User: The target is a ribonuclease P protein component from Lewinellaceae.

Target sequence: MSQRHFSTERLKSRRSIGQLFGPDGRSVAAYPLRVLYRREAGGEMPFGVRAAFVVPKKRFKSAVRRNLLKRRMLEAYRLNKAVFAGTQERCTTEQLQCHLLFMYTGKEAMPYAAIERKMRKLLVQLDGILSQG

Starting nanobody, numbered sequentially like the target: QVKLQESGGGLVQPGGSLRLSCASSVPLSSIMFMGWYRQAPGKQRELVAGILFDIPLGYADSVKGRFTISRDDAKNTVFLQMNSLTTEDTAVYYCNAQIFRPYGLDQYWGQGTQVTVSS

Predicted complex (target, then binder):
């Protein structure tokens, strides 16, 4: 299974990101991370899982530090997305789109190993939610 | 704890414009997401436009090209500029703010402002 992060796996649409903030918004958390998620049927290609990564300016004024945290989250996601294989397969088979928005909600910049551990925990939880039901 | 106050609604003719305002009791920098929702009689409340931090998000298809969301941090206010209004835009418009907590998500709603588009 490839660990590459293709451009088709990026959640880029402002409209799609906005839909994650509906009245019935769904999220799971593993400090210092939180993920909002939404699954929808149909729509135009490609079907599958798309993710975006955000670090709020409120706690991290330095763009360099925000970019470092974004890269840590992206790398942790890329190296561990195989855990999410059930959801990816379901999206492909059933023509679904799964949209994820990962947010860094921690007060301090944590090292990569801590972020990766929590990312993996979130991906296991999300796979349980999104591959079934 | 967060209070939102909408204003700017009213009666307007088709083709007209209105600008809605949502004033926040806290700095906008402390709010992760702000959005405008609307609810027409007999219909579900729907997201019209949102802004994530300082980034405007997508719009409902029915308002694309006609509505614009923006924010003014100095006034702690989010705006919805509504142009080329039609009778189908008649609804109560609600402001929503979302703030992340360590173990949850808090949502706050204003009381709403009526927009009526009628000849």
């Amino acid at each position: 299974m490839s660990q590459r992060h293709f451009s088709t796996e990026r959640l880029k649409s402002r409209r799609s990101i906005g839909q994650l903030f509906g009245p019935d918004g769904r999220s799971v958390a593993a400090y210092p991370l939180r993920v909002l998620y939404r699954r929808e049927a149909g729509g135009e290609m490609p079907f599958g899982v798309r993710a975006a990564f955000v670090v709020p300016k409120k706690r991290f004024k330095s763009a360099v530090r925000r970019n470092l945290l974004k890269r840590r989250m992206l790398e942790a996601y890329r190296l561990n997305k195989a855990v999410f294989a059930g959801t990816q397969e379901r999206c492909t088979t059933e023509q679904l789109q799964c949209h994820l928005l990962f947010m860094y909600t921690g007060k301090e910049a944590m090292p990569y190993a801590a972020i990766e551990r929590k990312m993996r925990k979130l991906l296991v939880q999300l796979d349980g939610i999104l591959s079934q039901g | 704890q967060v209070k939102l106050q909408e204003s700017g609604g009213g009666l307007v003719q088709p083709g007209g414009s209105l600008r809605l305002s949502c004033a926040s009791s806290v700095p906008l920098s402390s709010i992760m997401f702000m959005g405008w929702y609307r609810q027409a009689p007999g219909k579900q409340r729907e997201l019209v436009a949102g802004i994530l931090f300082d980034i405007p998000l997508g719009y409902a298809d029915s308002v694309k090209g006609r509505f614009t969301i923006s924010r003014d941090d100095a006034k702690n206010t989010v705006f919805l500029q509504m142009n080329s209004l039609t009778t189908e835009d008649t609804a109560v418009y609600y402001c929503n703010a979302q703030i992340f907590r360590p173990y949850g998500l808090d949502q706050y709603w204003g009381q709403g402002t009526q927009v009526t588009v009628s000849s």

Model: All structures and binding effects here are computed, not measured.

User: Is binding impaired by S29G?

Model: No, predicted binding is preserved. This CDR1 position only grazes the target's K58, as serine or glycine, so the hydroxyl seems to contribute little. The starting design remains the template.

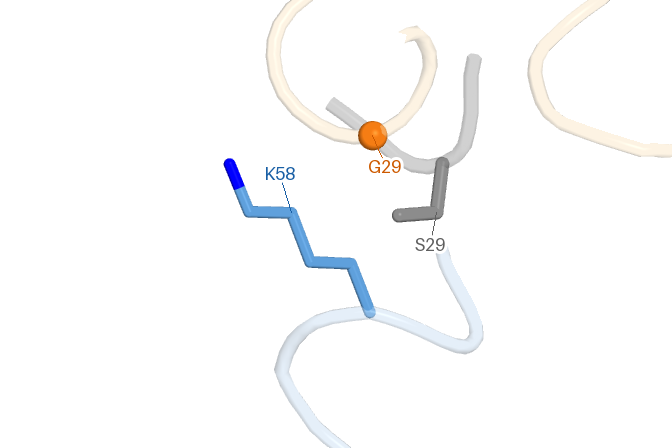
S29G beside target K58, with the old side chain gray, the new one orange and target residues blue. Dashes in these pictures mark polar contacts in a single prediction; the discussion ignores those that don't recur across predictions.

User: Does the binder attach better after F33Y and P56R?

Model: Yes, it is predicted to attach better, and both edits enter the template. In CDR1, Y33 rests against target F21 as phenylalanine did. In CDR2, R56 keeps proline's backbone hydrogen bond to target R14. Elsewhere, the binder's F53 reaches target M103 and its F100 reaches F21. Closer packing may explain the gain, but neither edit can be credited alone.

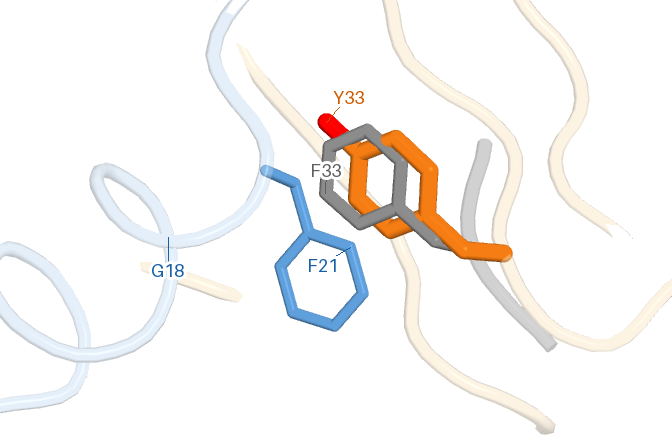
F33Y with target G18 and F21.

User: Would D54S with L57I be a step backward?

Model: Yes, predicted binding worsens sharply, and no reliable pose emerges. In the template's CDR2, D54 forms a salt bridge with target K57, while L57 lies against target G18 and F21. Serine removes the charge and isoleucine branches closer to the backbone, so either could be responsible. Both are dropped.

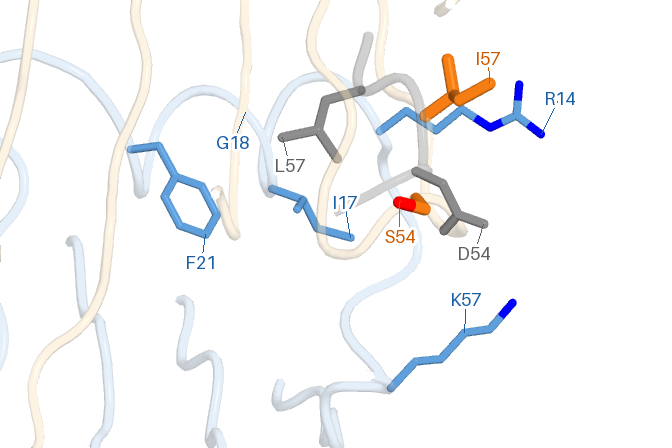
L57I and D54S with target R14, I17, G18, F21 and K57.

User: How does the variant with R56L and Y103I rank against the template?

Model: Below it in predicted binding, so the template stays. R56 had a backbone bond to target R14, and Y103 in CDR3 brushed target R34; neither replacement holds a steady contact. Despite gains elsewhere, the binder also loses G58's backbone bond to R14 and D61's salt bridge with target R15, suggesting a looser grip on that helix.

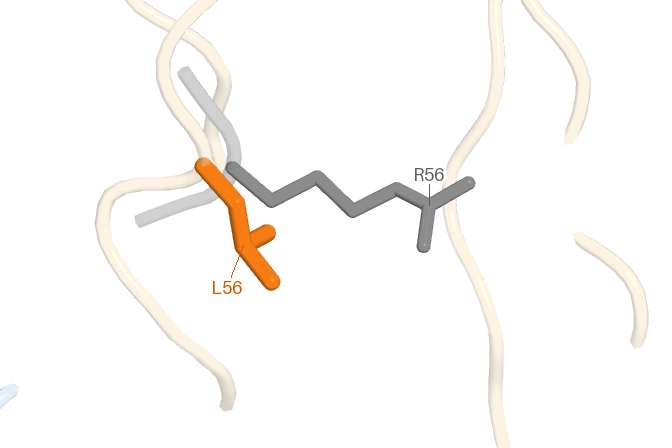
R56L, with the old binder overlaid on the new pose and no target residue near enough to draw.

User: Is binding impaired by Q107K?

Model: Not at all; predicted binding is enhanced, and the template takes K107. This CDR3 glutamine skimmed target G22, P23 and G25, whereas lysine skims only G25. The binder's Y103 gains packing on target Y31, but F53 leaves target M103 and R101 loses its backbone bond to target R34. These contacts do not clearly explain the gain.

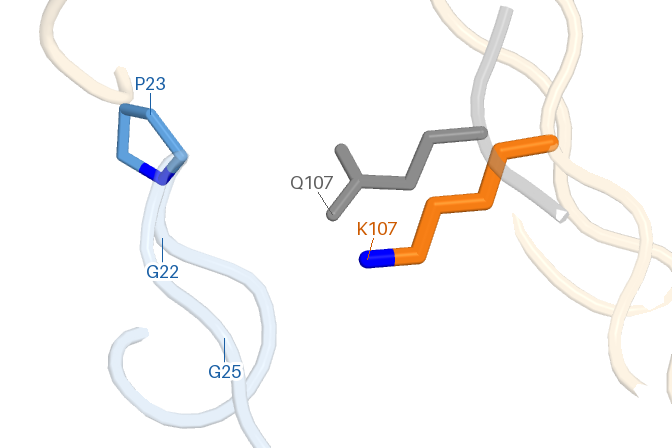
Q107K with target G22, P23 and G25.

User: After F53D and P102G, does the binder attach better?

Model: Yes, the predicted attachment is better, and both are carried forward. In CDR2, F53 lay against target V54 and P56; aspartate sits against P56 and K57 and hydrogen-bonds to K57's backbone. In CDR3, P102 pressed on target Y31, R59 and K107, while glycine only brushes Y31, R59 and T105. An acid plausibly suits the lysine-rich target loop, though the edits' shares are unknown.

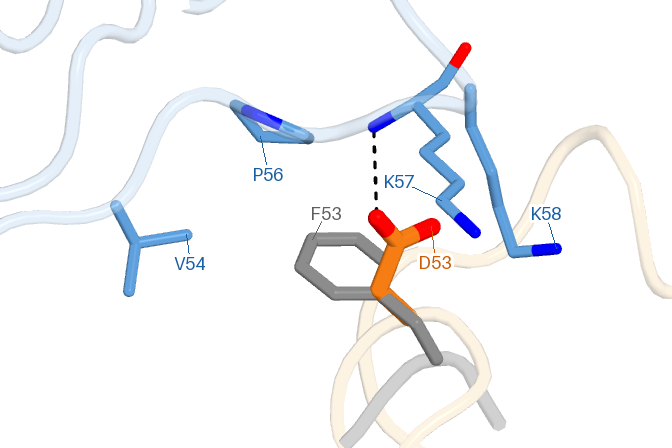
F53D with target V54, P56, K57 and K58.

User: Would Y103D plus L105R set this binder back?

Model: Yes, predicted binding worsens, and neither is kept. In CDR3, D103 gives up tyrosine's packing on target Y31 and merely grazes target R34. R105 bonds to target G25's backbone and touches L36, where leucine only skimmed S27 and R34. The binder's Y37 also leaves target P23. The lost aromatic packing may outweigh the new bonds.

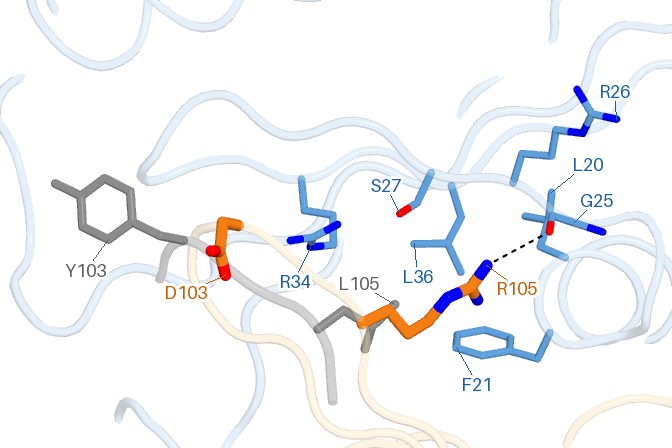
L105R and Y103D with target L20, F21, G25, R26, S27, R34 and L36.

User: Where does the variant with M32I and F100L rank?

Model: Below the template in the predictions, so it is set aside. In CDR1, I32 touches target P56 and M103 just as methionine did. In CDR3, F100 spanned target F21, R34, M103 and T105 and made a backbone bond to R59; leucine only lies against P56, R59 and T105. Losing the broad ring is the likelier cause, although it is not isolated.

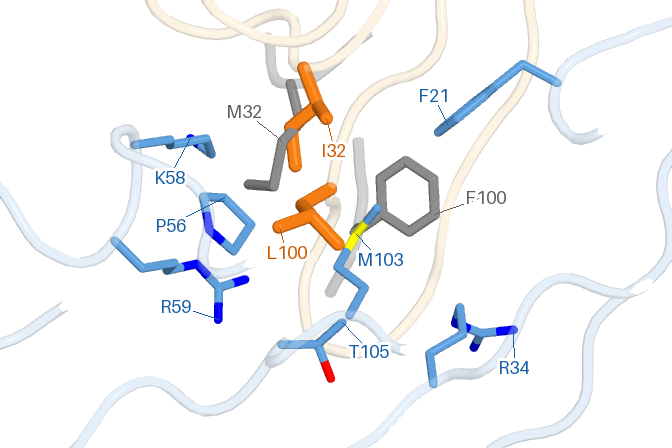
F100L and M32I with target F21, R34, P56, K58, R59, M103 and T105.

User: Do L52V and D54E impair binding?

Model: Yes, predicted binding is severely impaired, with no dependable pose, and the template stands. In CDR2, L52 leaned on target F21 and D54 paired with target K57. Valine shortens the hydrophobic side chain, while glutamate keeps the charge but lengthens its reach. This variant cannot separate those effects.

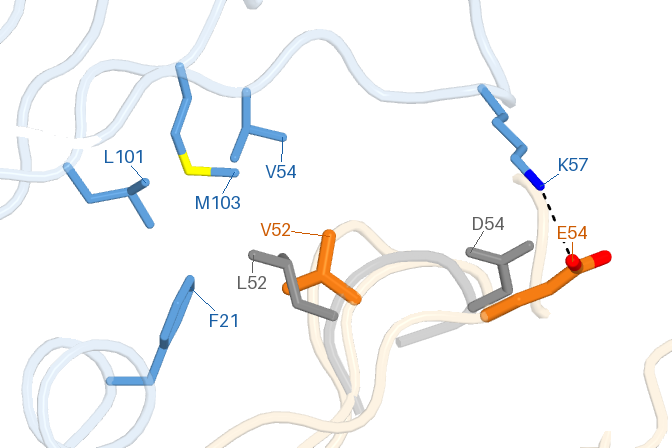
L52V and D54E with target F21, V54, K57, L101 and M103.

User: Does the binder attach better with Y33F and G58S?

Model: No, it is predicted to attach less well, so both are dropped. Position 33 meets target F21 with either ring. In CDR2, S58 rests against target R14 and R15 but lacks glycine's backbone-to-backbone bond with R14, and the binder's I55 loses R14 too. A side chain may hold the backbones apart, though the missing tyrosine hydroxyl could also matter.

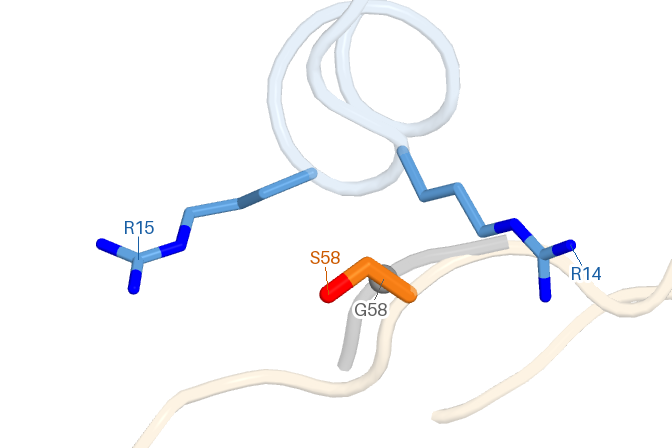
G58S with target R14 and R15.

User: Would G102S be a step backward?

Model: No, in the predictions it is more like standing still, and the template keeps glycine. Where glycine only skimmed, serine packs against target Y31 and hydrogen-bonds to R59 and T105's backbone. The contacts do not explain why these additions bring no clear benefit.

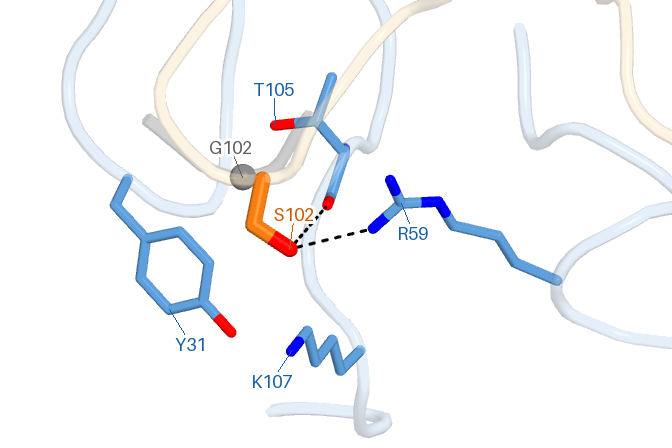
G102S with target Y31, R59, T105 and K107.

User: How does G58W with L105E compare with the template?

Model: It ranks lower in predicted binding and is not adopted. W58 lies against target R14 and G18, but glycine's backbone bond disappears again, as do the R14 contacts of binder I55 and R56. The binder's D54 switches from target K57 to K58. E105 loses leucine's light touch on target S27 and R34. Bulk at 58 probably displaces CDR2, though E105 may contribute.

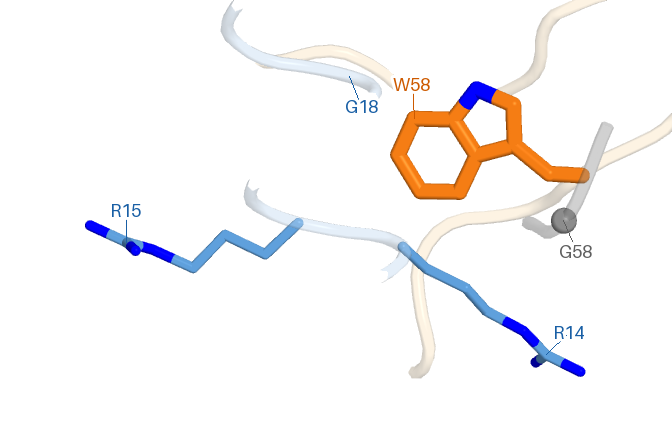
G58W with target R14, R15 and G18, the old binder overlaid on the new pose.

User: Is binding impaired by L52V alone?

Model: Yes, predicted binding is severely impaired, so leucine stays. Valine still touches target F21, but the binder loses backbone bonds from Y59 to target R15 and from F100 to target R59. Leucine's length and shape may seat the wider interface. This edit could account for the earlier paired loss, leaving D54E's own effect unknown.

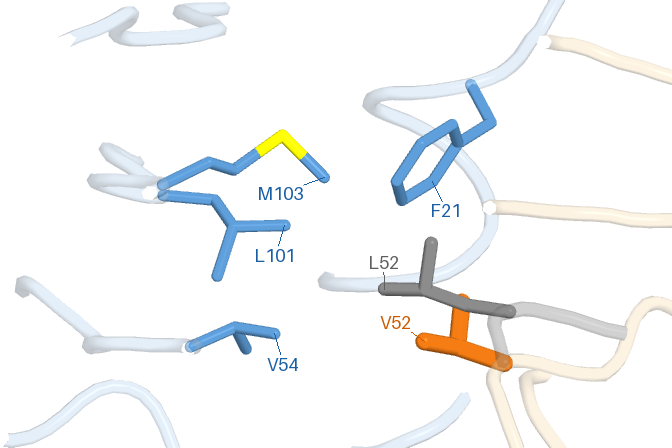
L52V with target F21, V54, L101 and M103.

User: After R101P and Y103R, does the binder attach better?

Model: No, it is predicted to attach about as before, and the template is unchanged. In CDR3, R101 only grazed target T105, and proline has no steady contact. R103 retains tyrosine's packing on target Y31 and, like binder G104, gains a backbone bond to target R34. Arginine's long, flat-ended side chain may stand in for the ring.

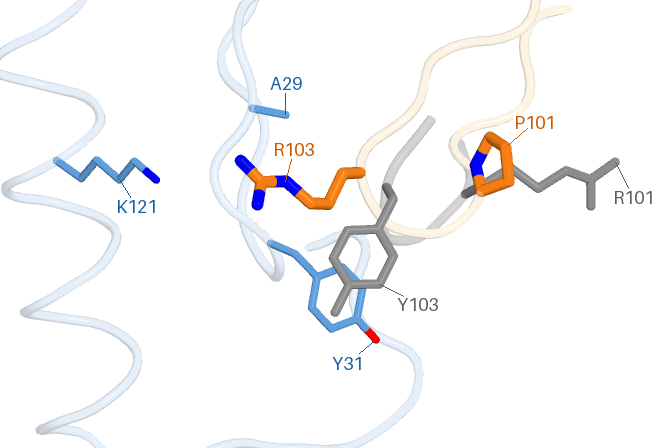
Y103R and R101P with target A29, Y31 and K121.

User: Would Y33T with L57Y be a step backward?

Model: Yes, a large one in the predictions, with no trustworthy pose, and neither is kept. Binder residues Y33 and L57 both rested on target F21, with L57 also against G18. Threonine removes a ring and tyrosine may crowd the helix; either could disrupt this patch.

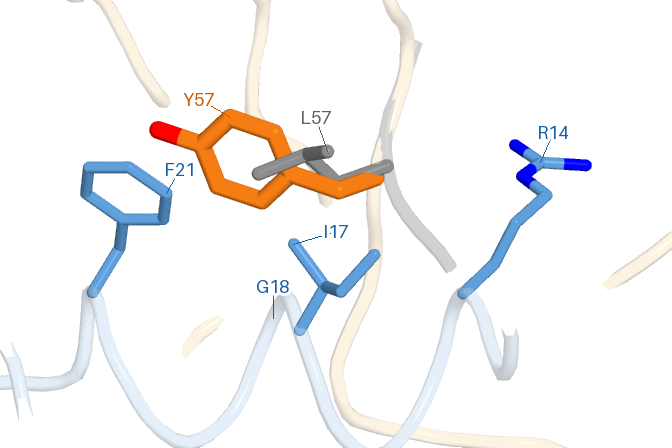
L57Y with target R14, I17, G18 and F21.

User: Which design is best overall?

Model: The template carrying F33Y, F53D, P56R, P102G and Q107K. It is predicted to bind far better than the start, with a confidently modelled interface.

Final sequence: QVKLQESGGGLVQPGGSLRLSCASSVPLSSIMYMGWYRQAPGKQRELVAGILDDIRLGYADSVKGRFTISRDDAKNTVFLQMNSLTTEDTAVYYCNAQIFRGYGLDKYWGQGTQVTVSS

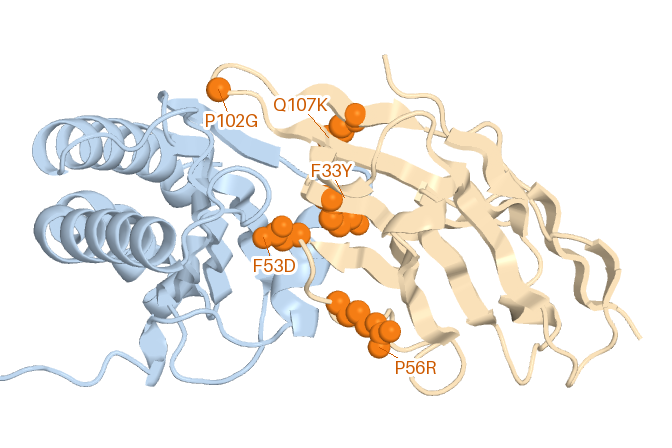
The final complex, with the target pale blue, the binder pale orange and side chains that differ from the start as orange spheres.

User: What does this target want from a binder?

Model: The predictions favor hydrophobic packing around target F21, from aromatic residues at binder positions 33 and 100 and leucines at 52 and 57. The evidence is most direct for L52, since the others changed only in pairs.

Around that core, they favor aspartates at 53 and 54 by target K57, D61 against target R15, and glycine at 58, whose backbone bonds to target R14. Position 103 seems to need a side chain that reaches target Y31, such as tyrosine or arginine. Lysine is favored over glutamine at 107, while 29 and 102 accept glycine or serine.

The predictions argue against valine at 52 and, less directly, against side chains at 58, replacing L57 or D54, and removing the rings at 33 and 100. Added hydrogen bonds alone do not reliably improve predicted binding.